Interviewer: The target is the transcription elongation factor GreA/GreB C-terminal domain-containing protein from Flavobacterium. Its sequence: MNPIPTLTLNDYTILRDLIKNNTDARIAKEVNQLSSELNRAIIDKTDKPIAETIVQINSNVEVEDIKTGQKLKIKIVLPRESNVKEGKISVFAPLSVALIGFSKNDEVVWEMPAGVKNIKIVEVTN

The starting design is an antibody Fv, numbered sequentially along each chain: VH: EVQLQQSGPELVQPGASVKISCKTSGYLLQFLGLHWVKQSHGKSLEWIGGIRLFDGDTSYKQSFKDKATLTVDKSSSTAYMELNSLTSEDSAVYYCATWQDEYWGQGTLVTVSA VL: DILLTQSPAILSVSPGERVSFSCRASQSVSNNLHWFQQRINGSPRLLIEYADELVSGIPSRFSGSGSGTDFTLTINSVESEDIADYYCQQSKDLPLTFGSGTKLEIK

Folding the sequences together gives this model.
């Protein structure tokens, strides 16, 4: 069971605006999933260090597939800055939706048709 | 490096089925989606449908719902499209591509002999 | 289904000329209009996404403009390597649809 995400007010506002303005049918499901996550999120309006450890827009994130040990480094970016070759992944990408609002050492569990995938957040750099 | 490697050309008889593979390289592609596009000789591109590699969720153009079946094998990072009940009108090059078209496979020629 | 009409079917120009490709949608697609190049025996290659955003690695001589129903792809100084078919595609609605293409020829 995934924890409750925590977002900064700035990120929350930007993400809500992106959701509102999306008209691309290819990502509609991801847009809806992000909206659902934002509906349950805690909004952190402070300037304290917790906000600096949270996966947010422009975070560099290292994740690990817990079962295989395979690691992956990505940067979570705005949709127009996406570049998979450079590891820059849109906030709407399924992995980004799963990671936004969580912190180092959090584990994300996804149920998939072929089974359960467990991903651990190993490092977050903001 | 990101690559989509499709299976080789197919020569098949009418009424048969064919299953085309699209193997993704790069770990990140497992978290993206793919879609399939048909290009008949001398004609434009026609969207068939898409599949999210992550959860296997699919969408199809209505005219292909009874013709094509999209699947994914996550352990091999390979997407598949099966075309059934082949006719000469199914002869075409078939492409897989990432959902936002950043990367395209090399295409698979399917020829249905009359 | 959203129909994309490309015109003309063939453009024939000299090297160094400016050329423009037209794509007209049967209903508004907002900015969800993308441009592709396909060289002979090649796979489609994304040039412009969301009407006017140049894709990384695509030469700056390519540009896109428009919104809603009328869209333009422009090559401001055509090179011989630009010989190809050019397609527009909309992603506003499913099914995704493509235009019939415009063939670029170099005299």
């Amino acid at each position: 069971m995934n924890p409750i995400p925590t977002l900064t007010l700035n990120d929350y506002t930007i993400l809500r605006d992106l959701i509102k303005n999306n008209t691309d049918a290819r990502i509609a499901k991801e847009v809806n999933q992000l909206s659902s996550e934002l509906n349950r999120a805690i909004i952190d309006k402070t300037d304290k260090p917790i906000a600096e450890t949270i996966v947010q827009i422009n975070s560099n994130v290292e994740v690990e597939d817990i079962k295989t040990g395979q690691k992956l480094k990505i940067k979570i970016v705005l949709p127009r800055e996406s570049n998979v070759k450079e590891g820059k992944i849109s906030v709407f990408a399924p992995l980004s939706v799963a990671l936004i609002g969580f912190s180092k050492n959090d584990e994300v569990v996804w149920e998939m048709p072929a089974g359960v995938k467990n991903i651990k957040i190993v490092e977050v750099t903001n | 490096e990101v690559q989509l490697q499709q299976s080789g050309p197919e020569l098949v008889q009418p009424g048969a089925s064919v299953k085309i593979s699209c193997k993704t390289s790069g770990y990140l592609l497992q978290f993206l989606g793919l879609h399939w596009v048909k290009q008949s000789h001398g004609k434009s591109l026609e969207w068939i449908g898409g599949i999210r590699l992550f959860d296997g969720d699919t969408s199809y153009k209505q005219s292909f719902k009874d013709k094509a079946t999209l699947t994914v094998d996550k352990s091999s990072s390979t997407a598949y499209m099966e075309l059934n009940s082949l006719t000469s009108e199914d002869s075409a090059v078939y492409y897989c591509a990432t959902w936002q078209d950043e990367y395209w496979g090399q295409g698979t020629l399917v020829t249905v002999s009359a | 289904d959203i129909l994309l009409t490309q015109s003309p079917a063939i453009l024939s120009v000299s090297p160094g000329e400016r050329v423009s490709f037209s794509c007209r949608a049967s209903q508004s697609v907002s900015n969800n209009l993308h441009w592709f190049q396909q060289r002979i025996n090649g796979s489609p290659r994304l040039l412009i996404e969301y009407a006017d955003e140049l894709v990384s690695g695509i030469p700056s001589r390519f540009s896109g403009s428009g919104s809603g129903t009328d869209f333009t792809l422009t090559i401001n100084s055509v090179e011989s390597e630009d010989i190809a078919d050019y397609y527009c595609q909309q992603s506003k609605d499913l099914p995704l649809t493509f235009g019939s293409g415009t063939k670029l020829e170099i005299k």

Designer: Everything here, poses and effects alike, is computed by a structure prediction model, not measured, and real binding may differ.

Interviewer: The first candidate combines G56N in VH with Y50L in VL. What do the old residues do?

Designer: VH Gly56, in CDR-H2, only grazes target Pro113. VL Tyr50, in CDR-L2, lies against target Asp24 and hydrogen-bonds to Asp24 and Arg26. The pair is computed to be unfavorable, so the template stays as it is. Neither Asn56 nor Leu50 holds a lasting contact. A likely reason is that leucine cannot hydrogen-bond to the charged residues tyrosine was serving.

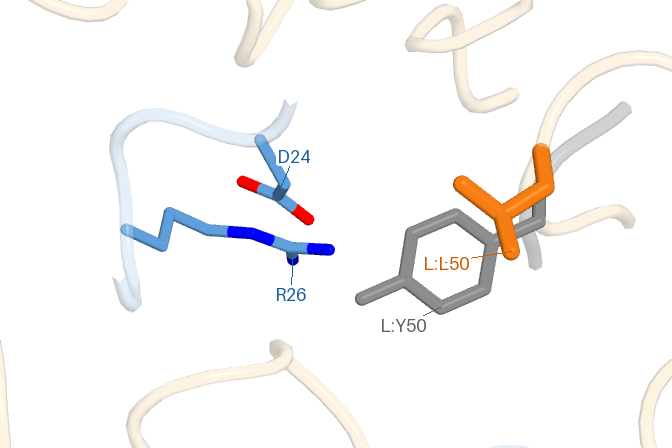
VL Y50L beside target Asp24 and Arg26, with the old side chain in gray, the new one in orange and the target's residues in blue. These views use one predicted model apiece and draw its polar contacts as dashes; only those that persist from model to model count as bonds in the text.

Interviewer: Next come D55Y in VH and N32A in VL. What is at stake?

Designer: VH Asp55, in CDR-H2, forms a salt bridge with target Lys29. VL Asn32, in CDR-L1, hydrogen-bonds to the side chain and backbone of target Thr23 and also touches Asp24. Computed binding goes up, and both changes enter the template. Tyr55 now spreads over target Lys29, Glu30, Gln33, Pro94 and Trp110, with a hydrogen bond to Gln33, while Ala32 keeps only Thr23. The broad aromatic surface probably outweighs the lost salt bridge, though the two changes are not separated.

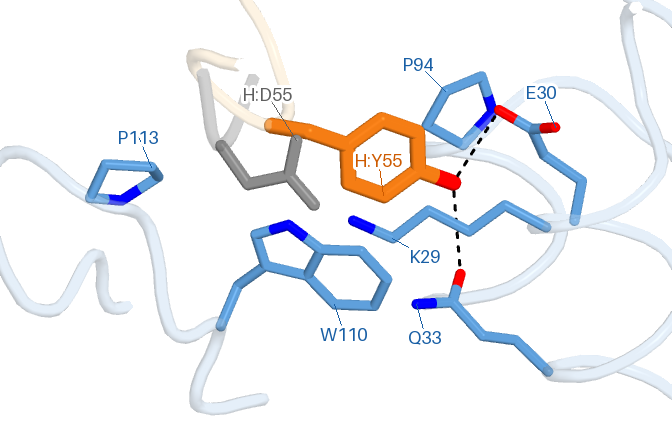
VH D55Y with target Lys29, Glu30, Gln33, Pro94, Trp110 and Pro113.

Interviewer: Then F54V in VH and S91I in VL?

Designer: VH Phe54, in CDR-H2, sits against target Pro94, Trp110 and Met112. VL Ser91, in CDR-L3, hydrogen-bonds to Asp24, pairs backbone to backbone with Ala25 and touches Arg26. The predicted effect is negative, and the template is unchanged. Val54 reaches the same three residues. Ile91 keeps the backbone pairing but loses the side-chain hydrogen bond to Asp24, which may be the costlier loss, since an aliphatic side chain cannot satisfy a charged one.

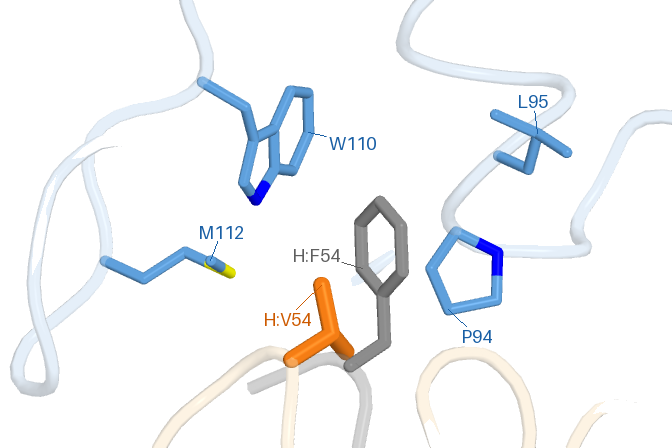
VH F54V with target Pro94, Leu95, Trp110 and Met112.

Interviewer: Two VL changes follow, A32V and Y50R. What are they replacing?

Designer: Ala32 rests on target Thr23, and Tyr50 both touches and hydrogen-bonds to Asp24. Computed binding stays about level, so the template keeps its alanine and tyrosine. Val32 touches Asp24 as well as Thr23, whereas Arg50 leaves Asp24 and merely skims Pro79 and Arg80. The valine's extra contact may offset the loss at position 50, where arginine ends up near a target residue of the same charge.

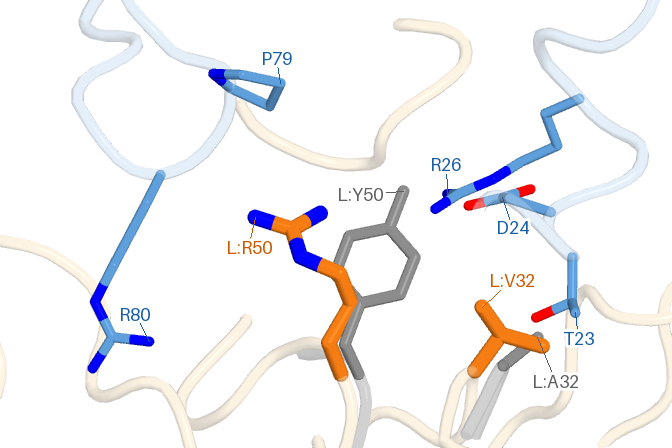
VL Y50R and A32V with target Thr23, Asp24, Arg26, Pro79 and Arg80.

Interviewer: Now S91A and L96F, both in VL. What does each old residue hold?

Designer: Ser91 has its side-chain hydrogen bond to Asp24, its backbone pairing with Ala25 and its contact with Arg26. Leu96, also in CDR-L3, lies against Arg26. The predicted effect is strongly negative, and the template stands. Ala91 loses only the bond to Asp24, and Phe96 still meets Arg26. The missing hydrogen bond fits the direction, but the contacts do not explain so large a drop.

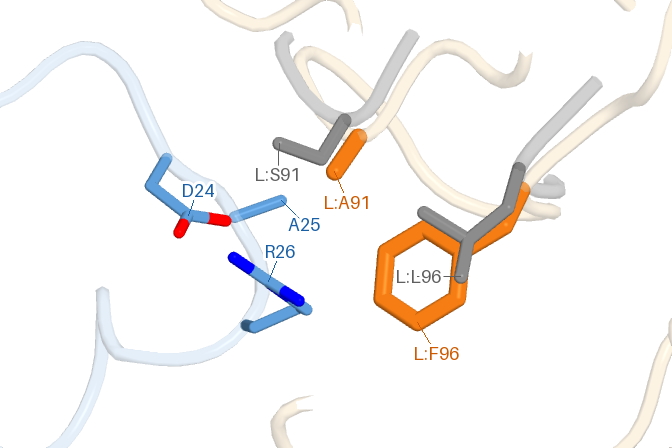
VL S91A and L96F with target Asp24, Ala25 and Arg26.

Interviewer: What about F31I and Y55H, both in VH?

Designer: Phe31, in CDR-H1, sits on target Leu72 and Leu95. Tyr55 covers Lys29, Glu30, Gln33, Pro94 and Trp110 and hydrogen-bonds to Gln33. The predicted effect is close to neutral, so neither change is carried forward. Ile31 keeps only Leu95. His55 touches Lys29 and hydrogen-bonds to Glu30, covering less but staying polar and aromatic, which may be why little is lost.

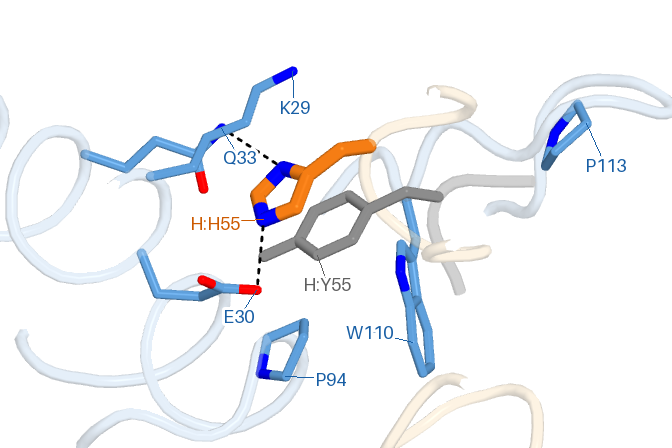
VH Y55H with target Lys29, Glu30, Gln33, Pro94, Trp110 and Pro113.

Interviewer: Another change at the same position, Y55F in VH, comes with S91D in VL. What happens?

Designer: Those are the tyrosine with its wide footprint and hydrogen bond to Gln33, and the serine bonded to Asp24. Computed binding goes down sharply, and the template is kept. Phe55 still touches Lys29, Glu30 and Gln33 but drops the hydrogen bond, Pro94 and Trp110. Asp91 gains a salt bridge with Arg26 yet sits close to Asp24. Repulsion between those two negative charges is a plausible cause, alongside the losses at 55.

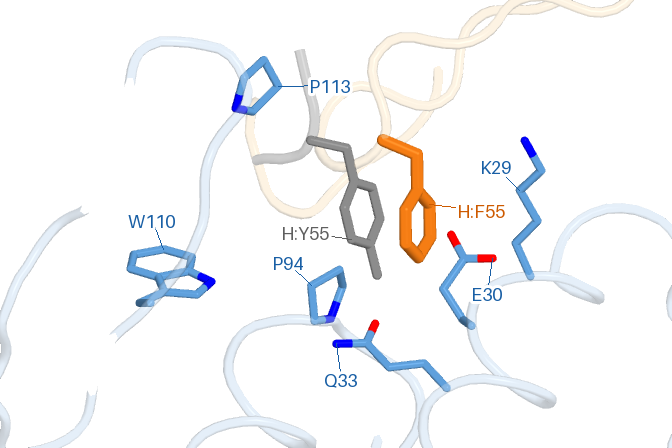
VH Y55F with target Lys29, Glu30, Gln33, Pro94, Trp110 and Pro113.

Interviewer: Three changes arrive together: Q30L in VH, with S30V and L94Y in VL. What do the originals touch?

Designer: VH Gln30, in CDR-H1, has no lasting contact in this template. VL Ser30, in CDR-L1, rests on target Thr23, and VL Leu94, in CDR-L3, on Ala25. The trio is computed to be favorable and becomes part of the template. Oddly, the direct contacts hardly change: Leu30 still touches nothing steadily, Val30 stays on Thr23 and Tyr94 on Ala25. Nearby, VH Leu28 gains Ile74 and VH Leu32 gains Ile89, but the contacts do not show which change helps.

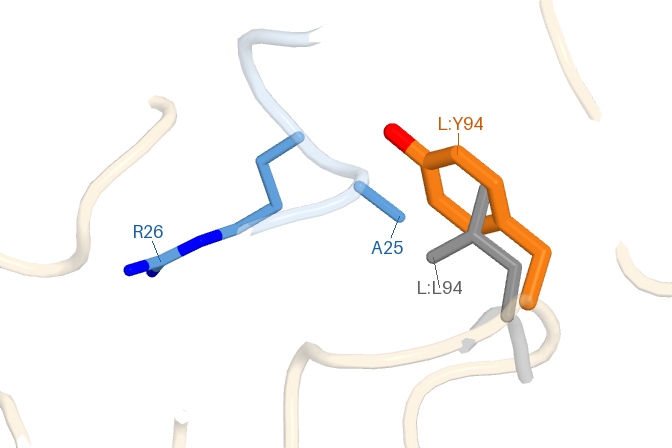
VL L94Y with target Ala25 and Arg26.

Interviewer: Then R52Q in VH and Y94S in VL?

Designer: VH Arg52, in CDR-H2, forms a salt bridge with target Glu30, and VL Tyr94 lies on Ala25. The predicted effect is negative, leaving the template untouched. Gln52 still hydrogen-bonds to Glu30, and Ser94 just skims Ala25. Probably a neutral side chain holds an acidic partner less firmly than arginine does, and serine offers far less surface than tyrosine.

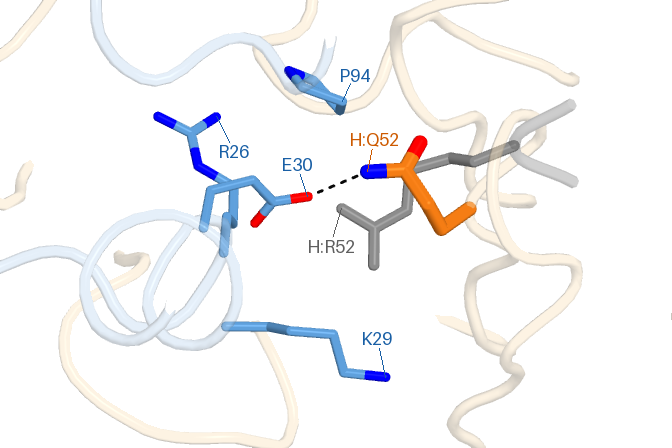
VH R52Q with target Arg26, Lys29, Glu30 and Pro94.

Interviewer: F31Y and Q100L, both in VH, are next. What is their starting point?

Designer: Phe31 touches target Leu72 and Lys117, and Gln100, in CDR-H3, lies on Arg26. Computed binding goes up, and both changes join the template. Tyr31 sits on Leu72 and Leu95, while Leu100 stays on Arg26. Around them, Phe54 picks up Met112 and Ile119 while leaving Trp110, and Tyr55 also gains Met112. Better packing among nonpolar residues may be the reason, though neither change can be credited alone.

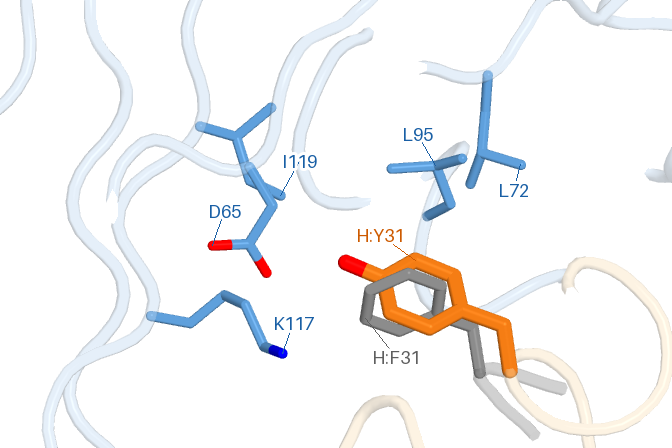
VH F31Y with target Asp65, Leu72, Leu95, Lys117 and Ile119.

Interviewer: How does F54Y in VH fare with V30N in VL?

Designer: Phe54 now covers Pro94, Leu95, Met112, Lys117 and Ile119, and its backbone hydrogen-bonds to Lys117. VL Val30 rests on Thr23. Computed binding barely moves, so the template keeps both originals. Tyr54 retains every one of those contacts, and Asn30 stays on Thr23. Tyrosine preserves the aromatic ring, which probably explains the tolerance.

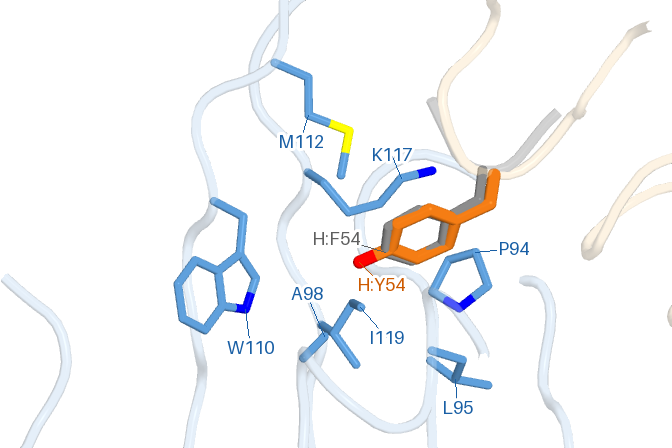
VH F54Y with target Pro94, Leu95, Ala98, Trp110, Met112, Lys117 and Ile119.

Interviewer: Y55F in VH returns, this time with V30P in VL. What does Tyr55 do in this template?

Designer: It touches Lys29, Glu30, Pro94 and Met112 and hydrogen-bonds to Glu30; Val30 is still on Thr23. The pair is computed to be unfavorable, and the template holds. Phe55 keeps all but Met112 and loses the hydrogen bond, while Pro30 remains on Thr23. Phenylalanine has no hydroxyl to offer glutamate, which likely matters here.

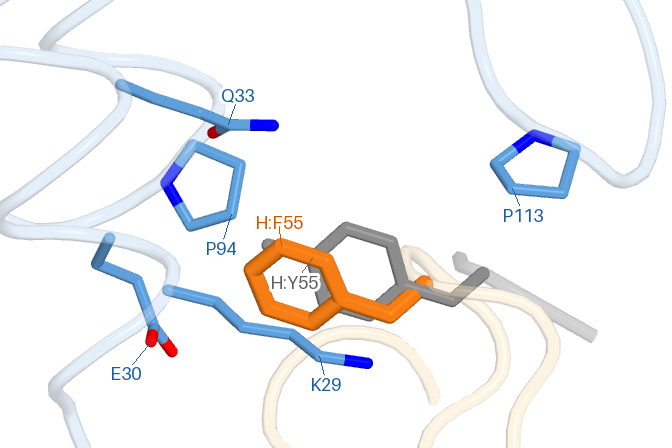
VH Y55F with target Lys29, Glu30, Gln33, Pro94 and Pro113, the old binder laid onto the new pose.

Interviewer: Three VH changes now: L28W, W99T and Y103E. What are the old roles?

Designer: Leu28, in CDR-H1, sits on target Leu72 and Ile74. Trp99, in CDR-H3, hydrogen-bonds through its side chain to the backbone of Arg26, and Tyr103 grazes Asn83 and Lys85. Computed binding goes down, so none is adopted. Trp28 loses its lasting contacts, Thr99 touches Arg26 and bonds to it through its own backbone, and Glu103 gains a salt bridge with Lys85. Tryptophan may simply be too large for leucine's place, and the new salt bridge does not compensate.

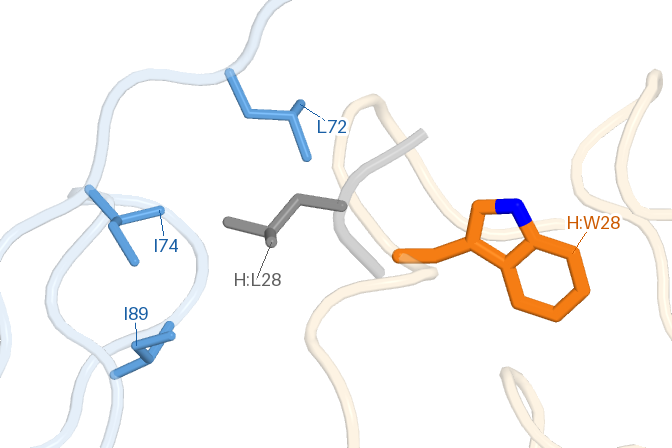
VH L28W with target Leu72, Ile74 and Ile89.

Interviewer: And S91F with Y94F, both in VL?

Designer: Ser91 holds Asp24, Ala25 and Arg26 as before, and Tyr94 now lies on Ala25 and Arg26. The predicted effect is negative, and the template remains. Phe91 touches Asp24 and Arg26 and keeps the backbone pairing, but not the side-chain hydrogen bond. Phe94 keeps its partners. Again, a nonpolar side chain facing Asp24 is the likelier problem.

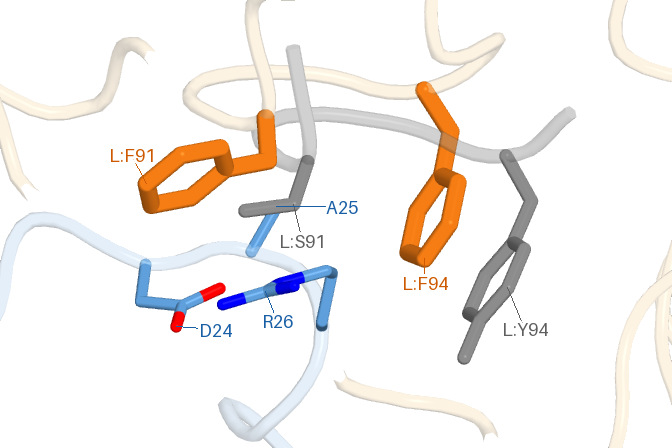
VL S91F and Y94F with target Asp24, Ala25 and Arg26.

Interviewer: Next is a trio: Y31R and Y55N in VH, K92M in VL. What could shift?

Designer: Tyr31 sits on Leu72 and Leu95, Tyr55 on Lys29, Glu30, Pro94 and Met112 with its bond to Glu30, and VL Lys92, in CDR-L3, skims Thr23 and Ala25. The trio is computed to be highly unfavorable, and the template stays. The whole pose moves: Arg31 goes to Ser82 and Val84, Asn55 only brushes Pro113, and Met92 settles on Thr23. Losing two aromatic anchors at once is a reasonable explanation, but the shares cannot be separated.

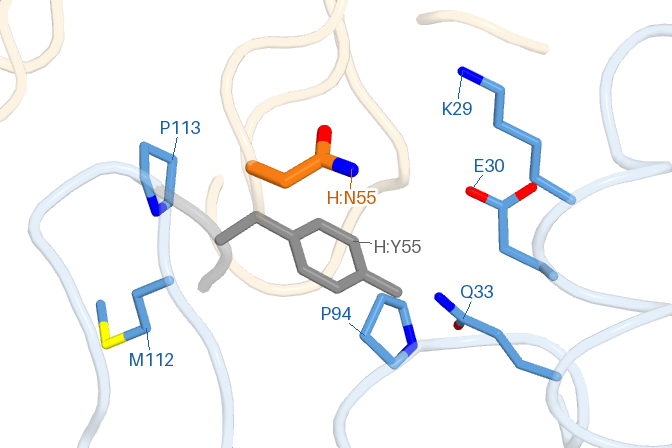
VH Y55N with target Lys29, Glu30, Gln33, Pro94, Met112 and Pro113.

Interviewer: Y27F in VH and Y50N in VL?

Designer: VH Tyr27, in CDR-H1, touches Gln70 and Leu72, and VL Tyr50 touches and hydrogen-bonds to Asp24. Computed binding goes down, and the template keeps both tyrosines. Phe27 retains Leu72 but not Gln70, and Asn50 scarcely reaches Asp24. The shorter asparagine probably gives up more than the phenylalanine does.

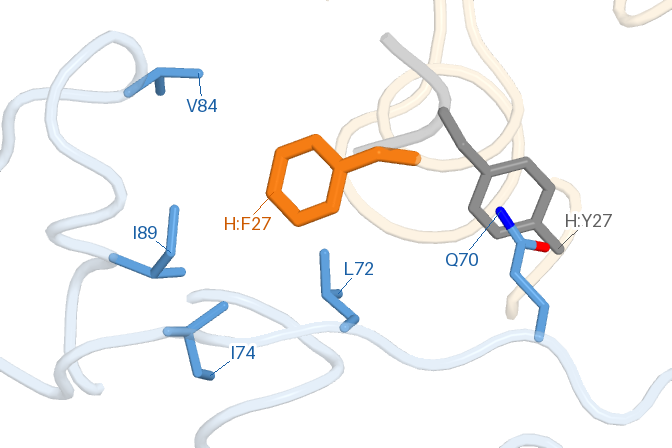
VH Y27F with target Gln70, Leu72, Ile74, Val84 and Ile89.

Interviewer: What of L53Q and W99F, both in VH?

Designer: Leu53, in CDR-H2, grazes target Lys117, and Trp99 hydrogen-bonds to the backbone of Arg26. The predicted effect is roughly neutral, so the template is unchanged. Gln53 grazes Lys117 just the same, and Phe99 trades the hydrogen bond for packing against Arg26, which may balance out.

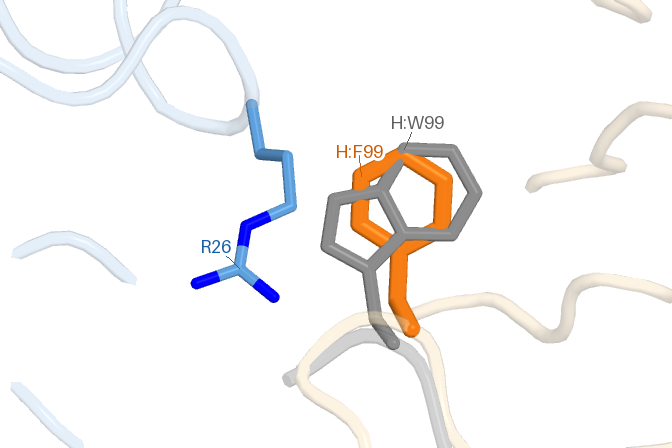
VH W99F with target Arg26.

Interviewer: Which design is the overall best?

Designer: It is the template formed when F31Y and Q100L join. Against the start it carries D55Y, Q30L, F31Y and Q100L in VH, and N32A, S30V and L94Y in VL, and its computed binding is far better. The sequence: VH: EVQLQQSGPELVQPGASVKISCKTSGYLLLYLGLHWVKQSHGKSLEWIGGIRLFYGDTSYKQSFKDKATLTVDKSSSTAYMELNSLTSEDSAVYYCATWLDEYWGQGTLVTVSA VL: DILLTQSPAILSVSPGERVSFSCRASQSVVNALHWFQQRINGSPRLLIEYADELVSGIPSRFSGSGSGTDFTLTINSVESEDIADYYCQQSKDYPLTFGSGTKLEIK

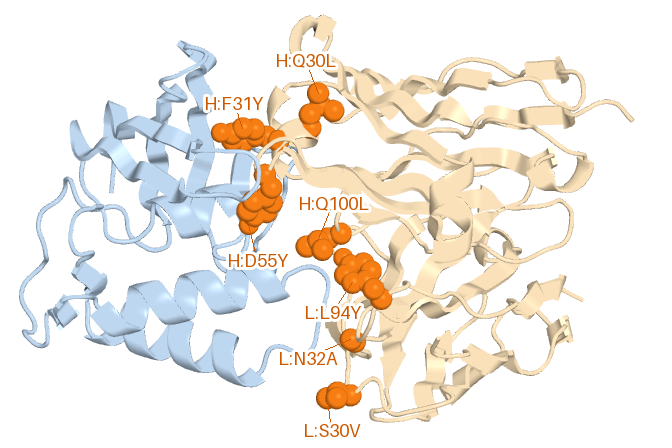
The whole final complex, target pale blue and binder pale orange, with the side chains that differ from the start as orange spheres.

Interviewer: So what does this target want from a binder?

Designer: Every candidate combines changes, so these are leanings. The predictions favor an aromatic side chain that can also hydrogen-bond at VH 55, over target Lys29, Glu30 and Pro94: tyrosine does best, histidine is tolerated, and phenylalanine and asparagine appear only in losing candidates. At VH 54 they favor an aromatic ring, phenylalanine or tyrosine, against Pro94, Leu95 and Met112. VH 31 suits an aromatic near Leu72 and Leu95, and VH 28 a leucine on Leu72 and Ile74. Arginine at VH 52 answers Glu30.

On the VL side, serine at 91 looks hardest to replace: alanine, isoleucine, phenylalanine and aspartate all sit in losing candidates. Tyrosine at 50 also serves Asp24, though arginine there breaks even beside A32V. Tyrosine at 94 covers Ala25 and Arg26, while small residues suffice at 32, next to Thr23.

What to avoid, on these predictions, is negative charge or purely nonpolar side chains facing Asp24, and small polar residues where an aromatic does the covering.